Engineer: How does a small protein grip a surface crowded with lysines and arginines, whose tips are charged but whose stems are greasy? The target is AbiQ from Selenomonadaceae.

Target: MSLKFYTVDREYTDFLRKFDDRVPMEHPESYRRPYIGIILEVNDCKYFAPMSSPKAKHKNLHGKDLYKIGGGEYGIINFNNMIPVVEGCYHLLNISLEDDSYKELLYNQYRDIRRNADKIKKIATRLRGMYIHGHISPGLKGRCCNFRLLEEKCKYYEAH

Starting minibinder: MYFDDDYYYTTPAEAYRELTPEERARVRRARANGNKTPAEWADMIRDLFGEQADVPEFYRFLMR

Modelled complex:
């Protein structure tokens, strides 16, 4: 089960955002936000985590809820904002179709992620576990999506 | 808010403050007992501070 890049339909993230404003917002005039998935599968829920474009400070970040891609050179994976997804609401991101500079970034990210897939999946599993079982500080909990609520609510999404 | 990197920490001291009381007690016990190997300290540090934690940096902080 290899990790791949995806985009998620704005209609779906808008639906989830009705319940939890930590779910990433999709803006129509930006690049579609890349997600990495499937990083976790539990209770018939598949999870995707959003990625952030690189910033200088990424190399120095700490946290149980992030993964520094290429040591932070290529951005981070934001596990605190990971979301459950349902069939029909997400699409494979074809790296080869992107603009040259963005394509190069995505390939560098993918190369690192593919080598570290087990670590990435471990981060996702541990974070959800800490959240669900209440072994989590208030600060970390406060920046996470409400995984329990979103797992419940995503089942009512109708992608007609 | 959800992509605001200001939520993440940049120092071991900030990361330590994010630990639960139980996790802090685990550090205090480990220091007091003094019987963990370097590998066991590394495992504990990654468990407490993240899979990509800089083990030497956090160890120096915890033993200061």
């Amino acid at each position: 089960m290899s990790l791949k890049f995806y985009t998620v339909d704005r209609e779906y993230t808008d639906f989830l955002r009705k319940f939890d404003d930590r779910v990433p917002m999709e803006h129509p005039e930006s690049y579609r936000r890349p997600y990495i998935g499937i990083i976790l599968e539990v209770n018939d829920c598949k999870y995707f985590a959003p990625m952030s474009s690189p910033k200088a400070k990424h190399k120095n970040l700490h946290g149980k809820d992030l993964y520094k891609i290429g040591g932070g050179e290529y951005g981070i994976i934001n596990f605190n904002n990971m979301i459950p997804v349902v069939e029909g609401c997400y699409h494979l991101l074809n790296i080869s179709l992107e603009d040259d500079s963005y394509k190069e970034l995505l390939y560098n990210q993918y190369r690192d992620i593919r080598r570290n897939a087990d670590k990435i999946k471990k981060i996702a599993t541990r974070l959800r576990g800490m959240y669900i079982h209440g072994h989590i500080s208030p600060g970390l909990k406060g920046r996470c999506c409400n995984f329990r609520l979103l797992e419940e609510k995503c089942k009512y999404y109708e992608a007609h | 808010m959800y992509f605001d990197d200001d939520y993440y920490y940049t120092t071991p001291a900030e990361a330590y403050r994010e630990l639960t009381p139980e996790e802090r007690a685990r550090v205090r016990r480990a220091r007091a007992n003094g019987n963990k190997t370097p590998a066991e300290w590394a495992d504990m540090i990654r468990d407490l501070f993240g899979e990509q934690a800089d083990v030497p940096e956090f160890y120096r902080f915890l033993m200061r």

Analyst: It offers acidic and aromatic side chains from its N-terminal loop, with further contacts from its helices and their connecting loops. The structures and every shift in binding discussed here are computed, with no measurement to confirm them.

Engineer: What does F3->Q do in that loop?

Analyst: The mutant is about level by the score, so F3 stays. The ring rests against the target's P24, R33 and N78, while glutamine finds no lasting partner. The ring's contacts seem dispensable here.

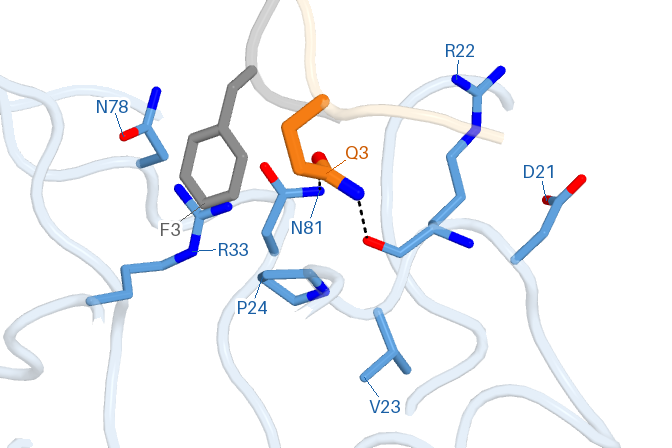
F3->Q near target P24, R33 and N78, with the old side chain gray, the new one orange and target residues blue. Here and below, any dashes link polar atoms that lie close in one sampled model; a bond that most other predictions lack is treated as absent in the text.

Engineer: And P12->R with Q52->R?

Analyst: That pair is far inferior by the score, and no reliable pose emerges. Binder P12 only grazes target H62, but Q52 lies against Y67 and K68 and hydrogen-bonds to the K68 backbone. Extra positive charge may be unwelcome on this basic surface, though neither edit is isolated.

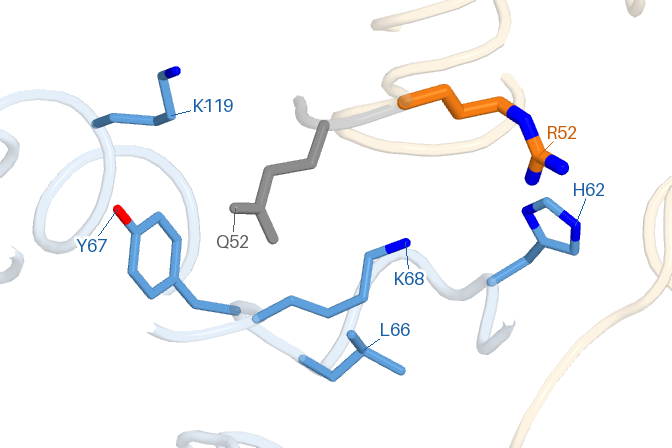
Q52->R overlaid on the earlier pose, near target Y67, K68 and K119.

Engineer: What about F49->E in helix 3?

Analyst: By the score it is far inferior, with no dependable placement. F49 hardly reaches the target's G63 and K64, so contacts explain little. It may support the binder's own fold.

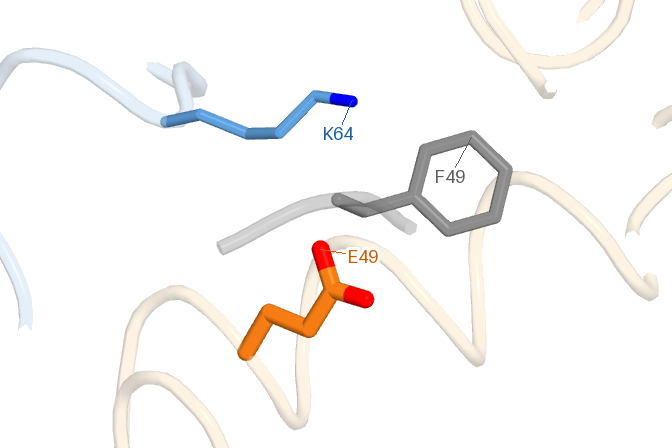
F49->E overlaid on the earlier pose, beside target K64.

Engineer: Suppose F3->L, E51->M and F58->Y come together.

Analyst: The mutant is far inferior by the score and cannot be placed confidently. Besides altering position 3, it removes E51's salt bridges to target K122 and R126 and adds a hydroxyl to the ring that meets H62. Any of these could contribute.

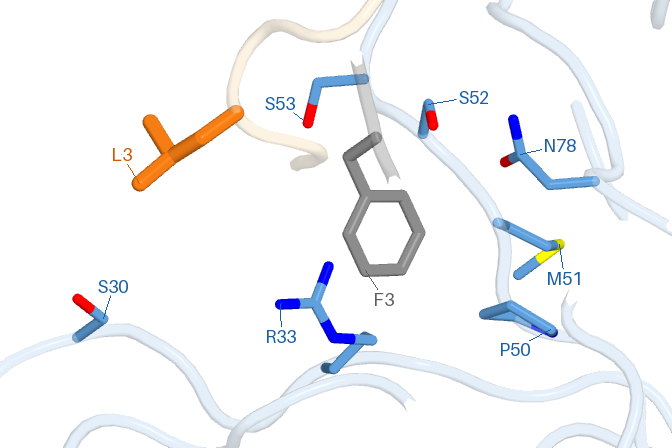
F3->L overlaid on the earlier pose, near target R33, P50 and N78.

Engineer: How does Y7->E fare alone?

Analyst: It is superior by the score and enters the working design. Both side chains lie against the target's R143. A carboxylate plausibly suits these positive surroundings better, and later models show it pairing with target R22.

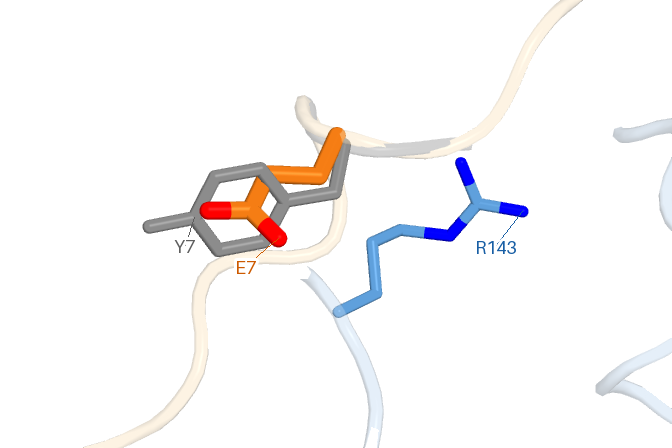
Y7->E beside target R143.

Engineer: What if E7->Y is combined with Q52->D?

Analyst: This is far inferior to the working design by the score, and the pose becomes uncertain. It undoes the favorable edit beside target R143 and shortens the side chain on Y67 and K68, so the aspartate's share is unknown.

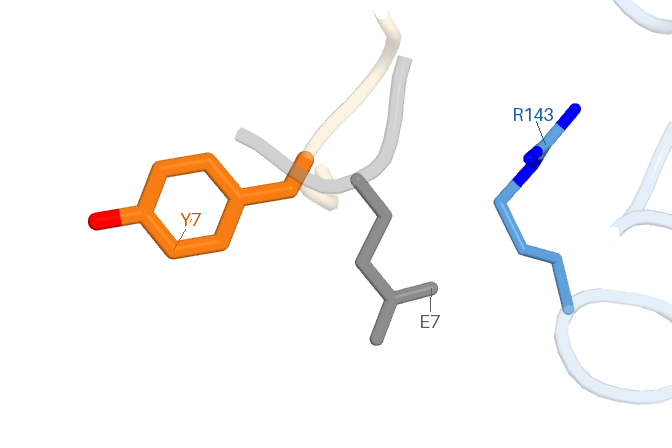
E7->Y beside target R143.

Engineer: How about Y2->E, Y9->K and E51->L?

Analyst: Far superior by the score, and all three carry forward. Position 2 shifts from the target's R33 to K55. K9 retains the backbone hydrogen bond to H62, although its charge sits near R143. L51 gives up the salt bridge to K122 but still nestles against K119, K122 and I123, suggesting that lysine stems and isoleucine form a nonpolar patch. The gain comes despite lost hydrogen bonds from binder T10 and E18, and belongs to the trio.

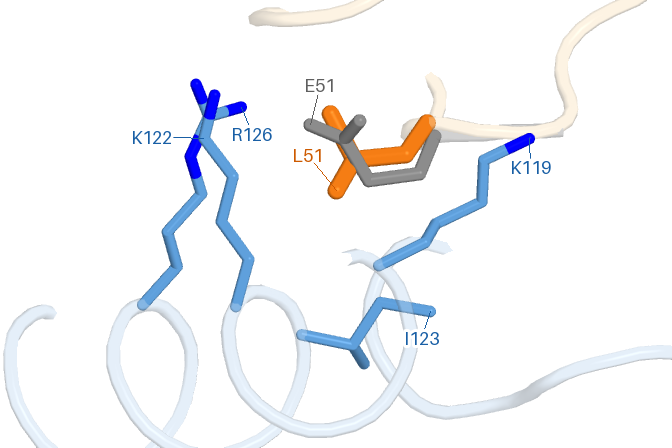
E51->L among target K119, K122, I123 and R126.

Engineer: What happens with Y8->S?

Analyst: Serine is far inferior by the score. Y8 packs among the target's L61, D65, L66, I76, N80 and R143, and hydrogen-bonds to N78 and N80. Serine manages only a hydrogen bond to K57, while binder D5 loses its bond to H58 and D6 its bridge to K57. The tyrosine appears to anchor the loop.

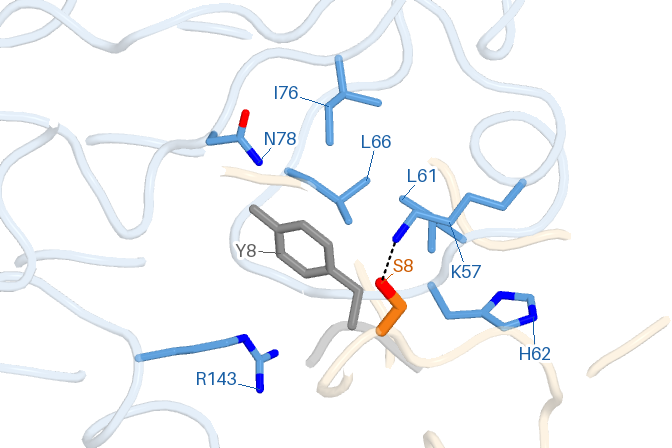
Y8->S near target K57, L61, L66, I76 and N78.

Engineer: And M1->F, G50->D and L51->M?

Analyst: By the score this mutant is far inferior, and it has no trustworthy pose. In the working design, M1 touches target Y31, G50 skims G63 and K64, and L51 covers the I123 patch. Replacing glycine may strain the loop, but the causes cannot be separated.

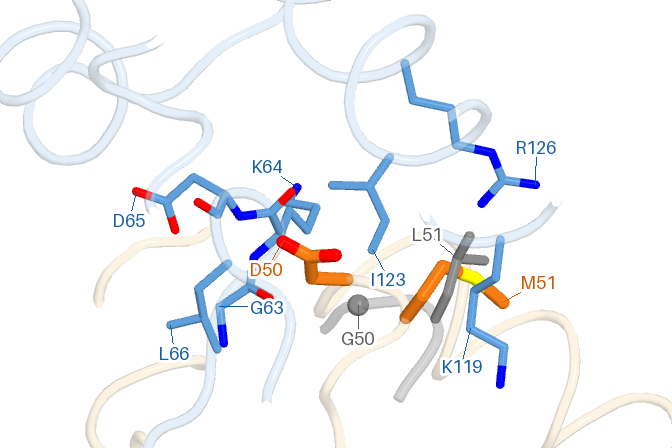
L51->M and G50->D overlaid on the earlier pose, near target G63, K64, K119 and I123.

Engineer: Take M1->W, P12->Y and E18->T.

Analyst: The combination is far inferior by the score, with its position unresolved. Threonine cannot reproduce E18's salt bridge to target R143, and bulky rings replace the residues near Y31 and H62. Either the lost charge or the bulk might matter.

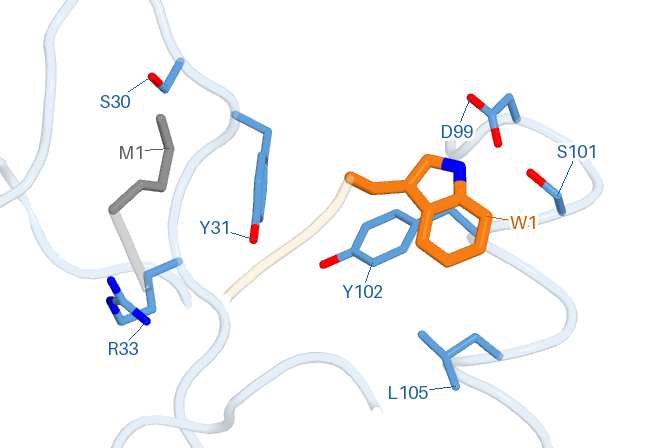
M1->W overlaid on the earlier pose, near target Y31, R33 and Y102.

Engineer: What comes of E7->Y and Q52->D with A15->L?

Analyst: They are far inferior by the score. New contacts do form: L15 meets the target's H62, D52 bridges to K119, and Y7 hydrogen-bonds to N80. However, E7's salt bridge to R22 disappears, and Y8 leaves R143. Added contacts need not compensate for displaced ones.

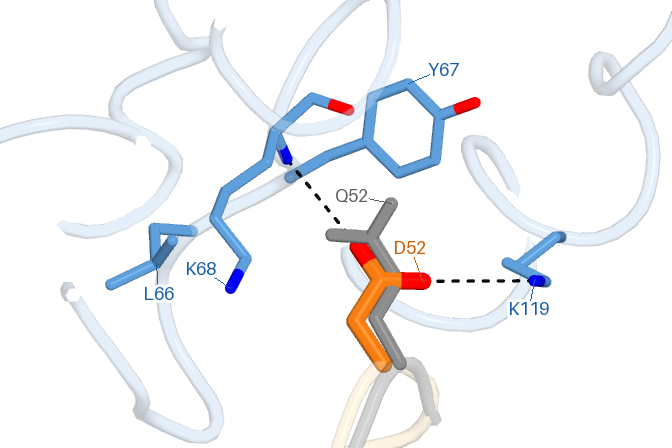
Q52->D near target Y67, K68 and K119.

Engineer: Does D5->E change anything?

Analyst: It is roughly tied by the score, and D5 remains. Either acid bridges to target K55, leans on K57 and hydrogen-bonds to H58, so the extra methylene seems tolerated.

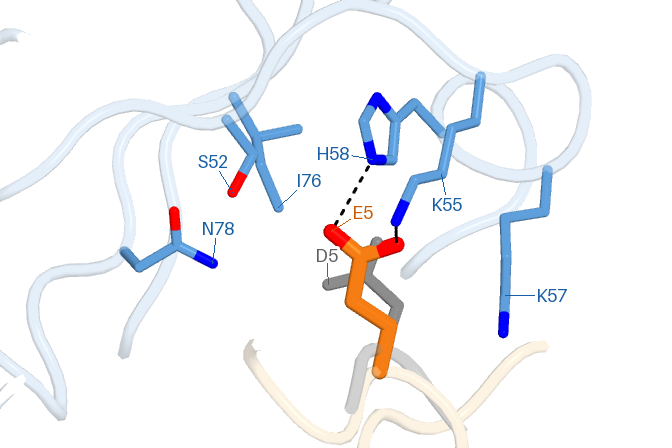
D5->E near target K55, K57 and H58.

Engineer: What about M1->S with F3->L?

Analyst: The pair is superior by the score and joins the working design. S1 leaves target Y31 and only brushes H27 and R33. L3 keeps the ring's contacts with P24, R33, N78 and N81 and also reaches P50. Binder D5 gains a bridge to K57, and L48 a backbone hydrogen bond to K64. The loop may seat better, though neither edit earns sole credit.

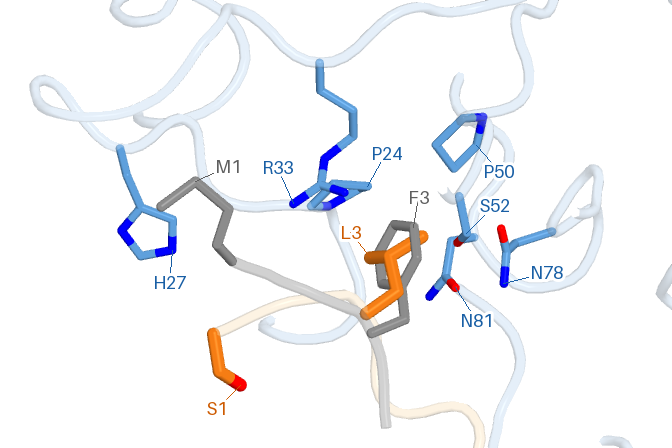
F3->L and M1->S near target P24, H27, R33 and P50.

Engineer: And S1->Y, E2->Q and E23->W?

Analyst: That mutant comes out far inferior by the score. Y1 reaches the target's Y102 and Q2 settles against S52 and K55, but W23 has no stable partner where E23 bridged to K64. Binder T20 also slips off I136. Removing two acids from a binder facing so many bases is a plausible cost.

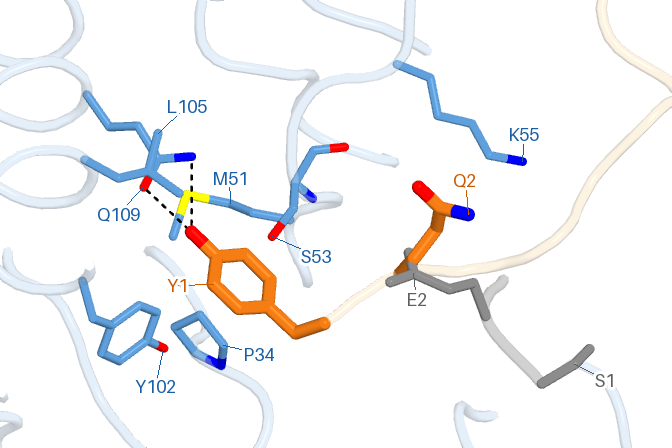
E2->Q and S1->Y near target S53, K55 and Y102.

Engineer: How do E7->M, E18->D and L51->F compare?

Analyst: They are inferior by the score. M7 touches target R22 but cannot form a salt bridge, while D18 preserves the links to S137 and R143. F51 trades K122 for Y67. Binder Y8 also loses R143, and L48 its bond to K64. Lost charge at position 7 could contribute, but it is not isolated.

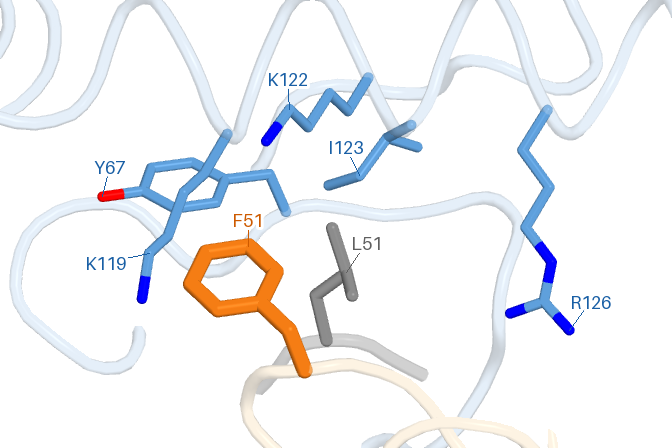
L51->F among target Y67, K119, K122 and I123.

Engineer: What does F49->W give?

Analyst: A mutant far inferior by the score. Tryptophan, like phenylalanine, scarcely meets target G63 and K64, yet binder L51 loses contact with I123. Since glutamate also fares badly, F49 may provide a particular fit that positions the neighboring loop.

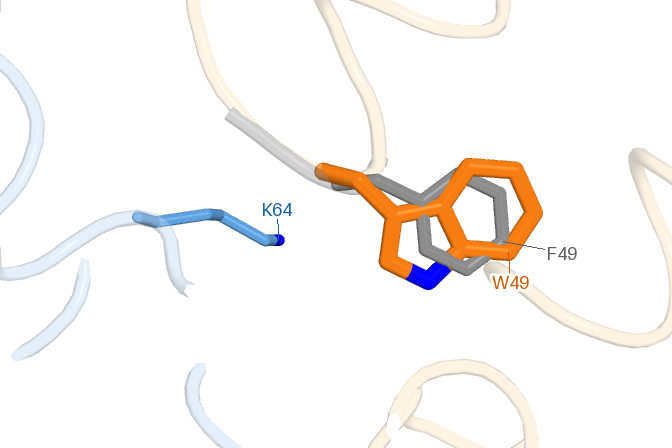
F49->W beside target K64.

Engineer: Which design is best overall?

Analyst: The one carrying M1->S, Y2->E, F3->L, Y7->E, Y9->K and E51->L. It is far superior to the start by the score, with a confidently predicted interface.

Final design: SELDDDEYKTTPAEAYRELTPEERARVRRARANGNKTPAEWADMIRDLFGLQADVPEFYRFLMR

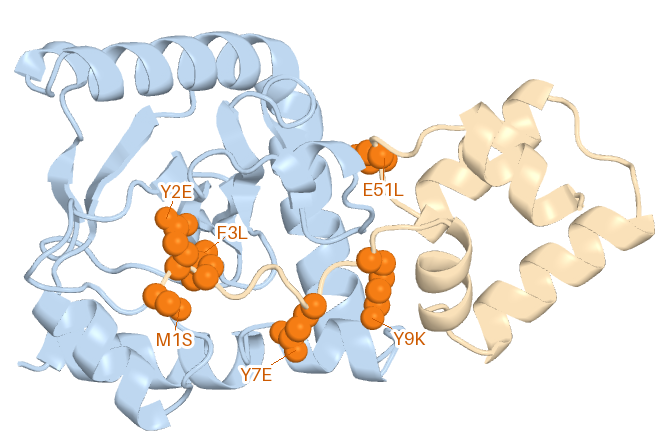
The final complex, with the target pale blue, the binder pale orange and side chains that differ from the start as orange spheres.

Engineer: So what does this target want from a binder?

Analyst: The predictions favor a tyrosine at binder position 8, packed among target L61, L66 and I76 and hydrogen-bonded to N78 and N80. Around it they favor acids: D5 or E5 toward K55, D6 toward K57, E7 toward R22, E18 toward R143 and E23 toward K64. Only the Y7->E gain and the tolerance at position 5 are isolated among these.

The best design also has leucines at 3 and 51 on nonpolar patches, Q52 against Y67 and K68, and position 9's backbone and F58 against H62. The predictions argue against shrinking Y8 to serine or replacing F49 with glutamate or tryptophan. More tentatively, they discourage added arginines, bulky rings at the N-terminus, and giving up the acids that pair with the target's basic residues.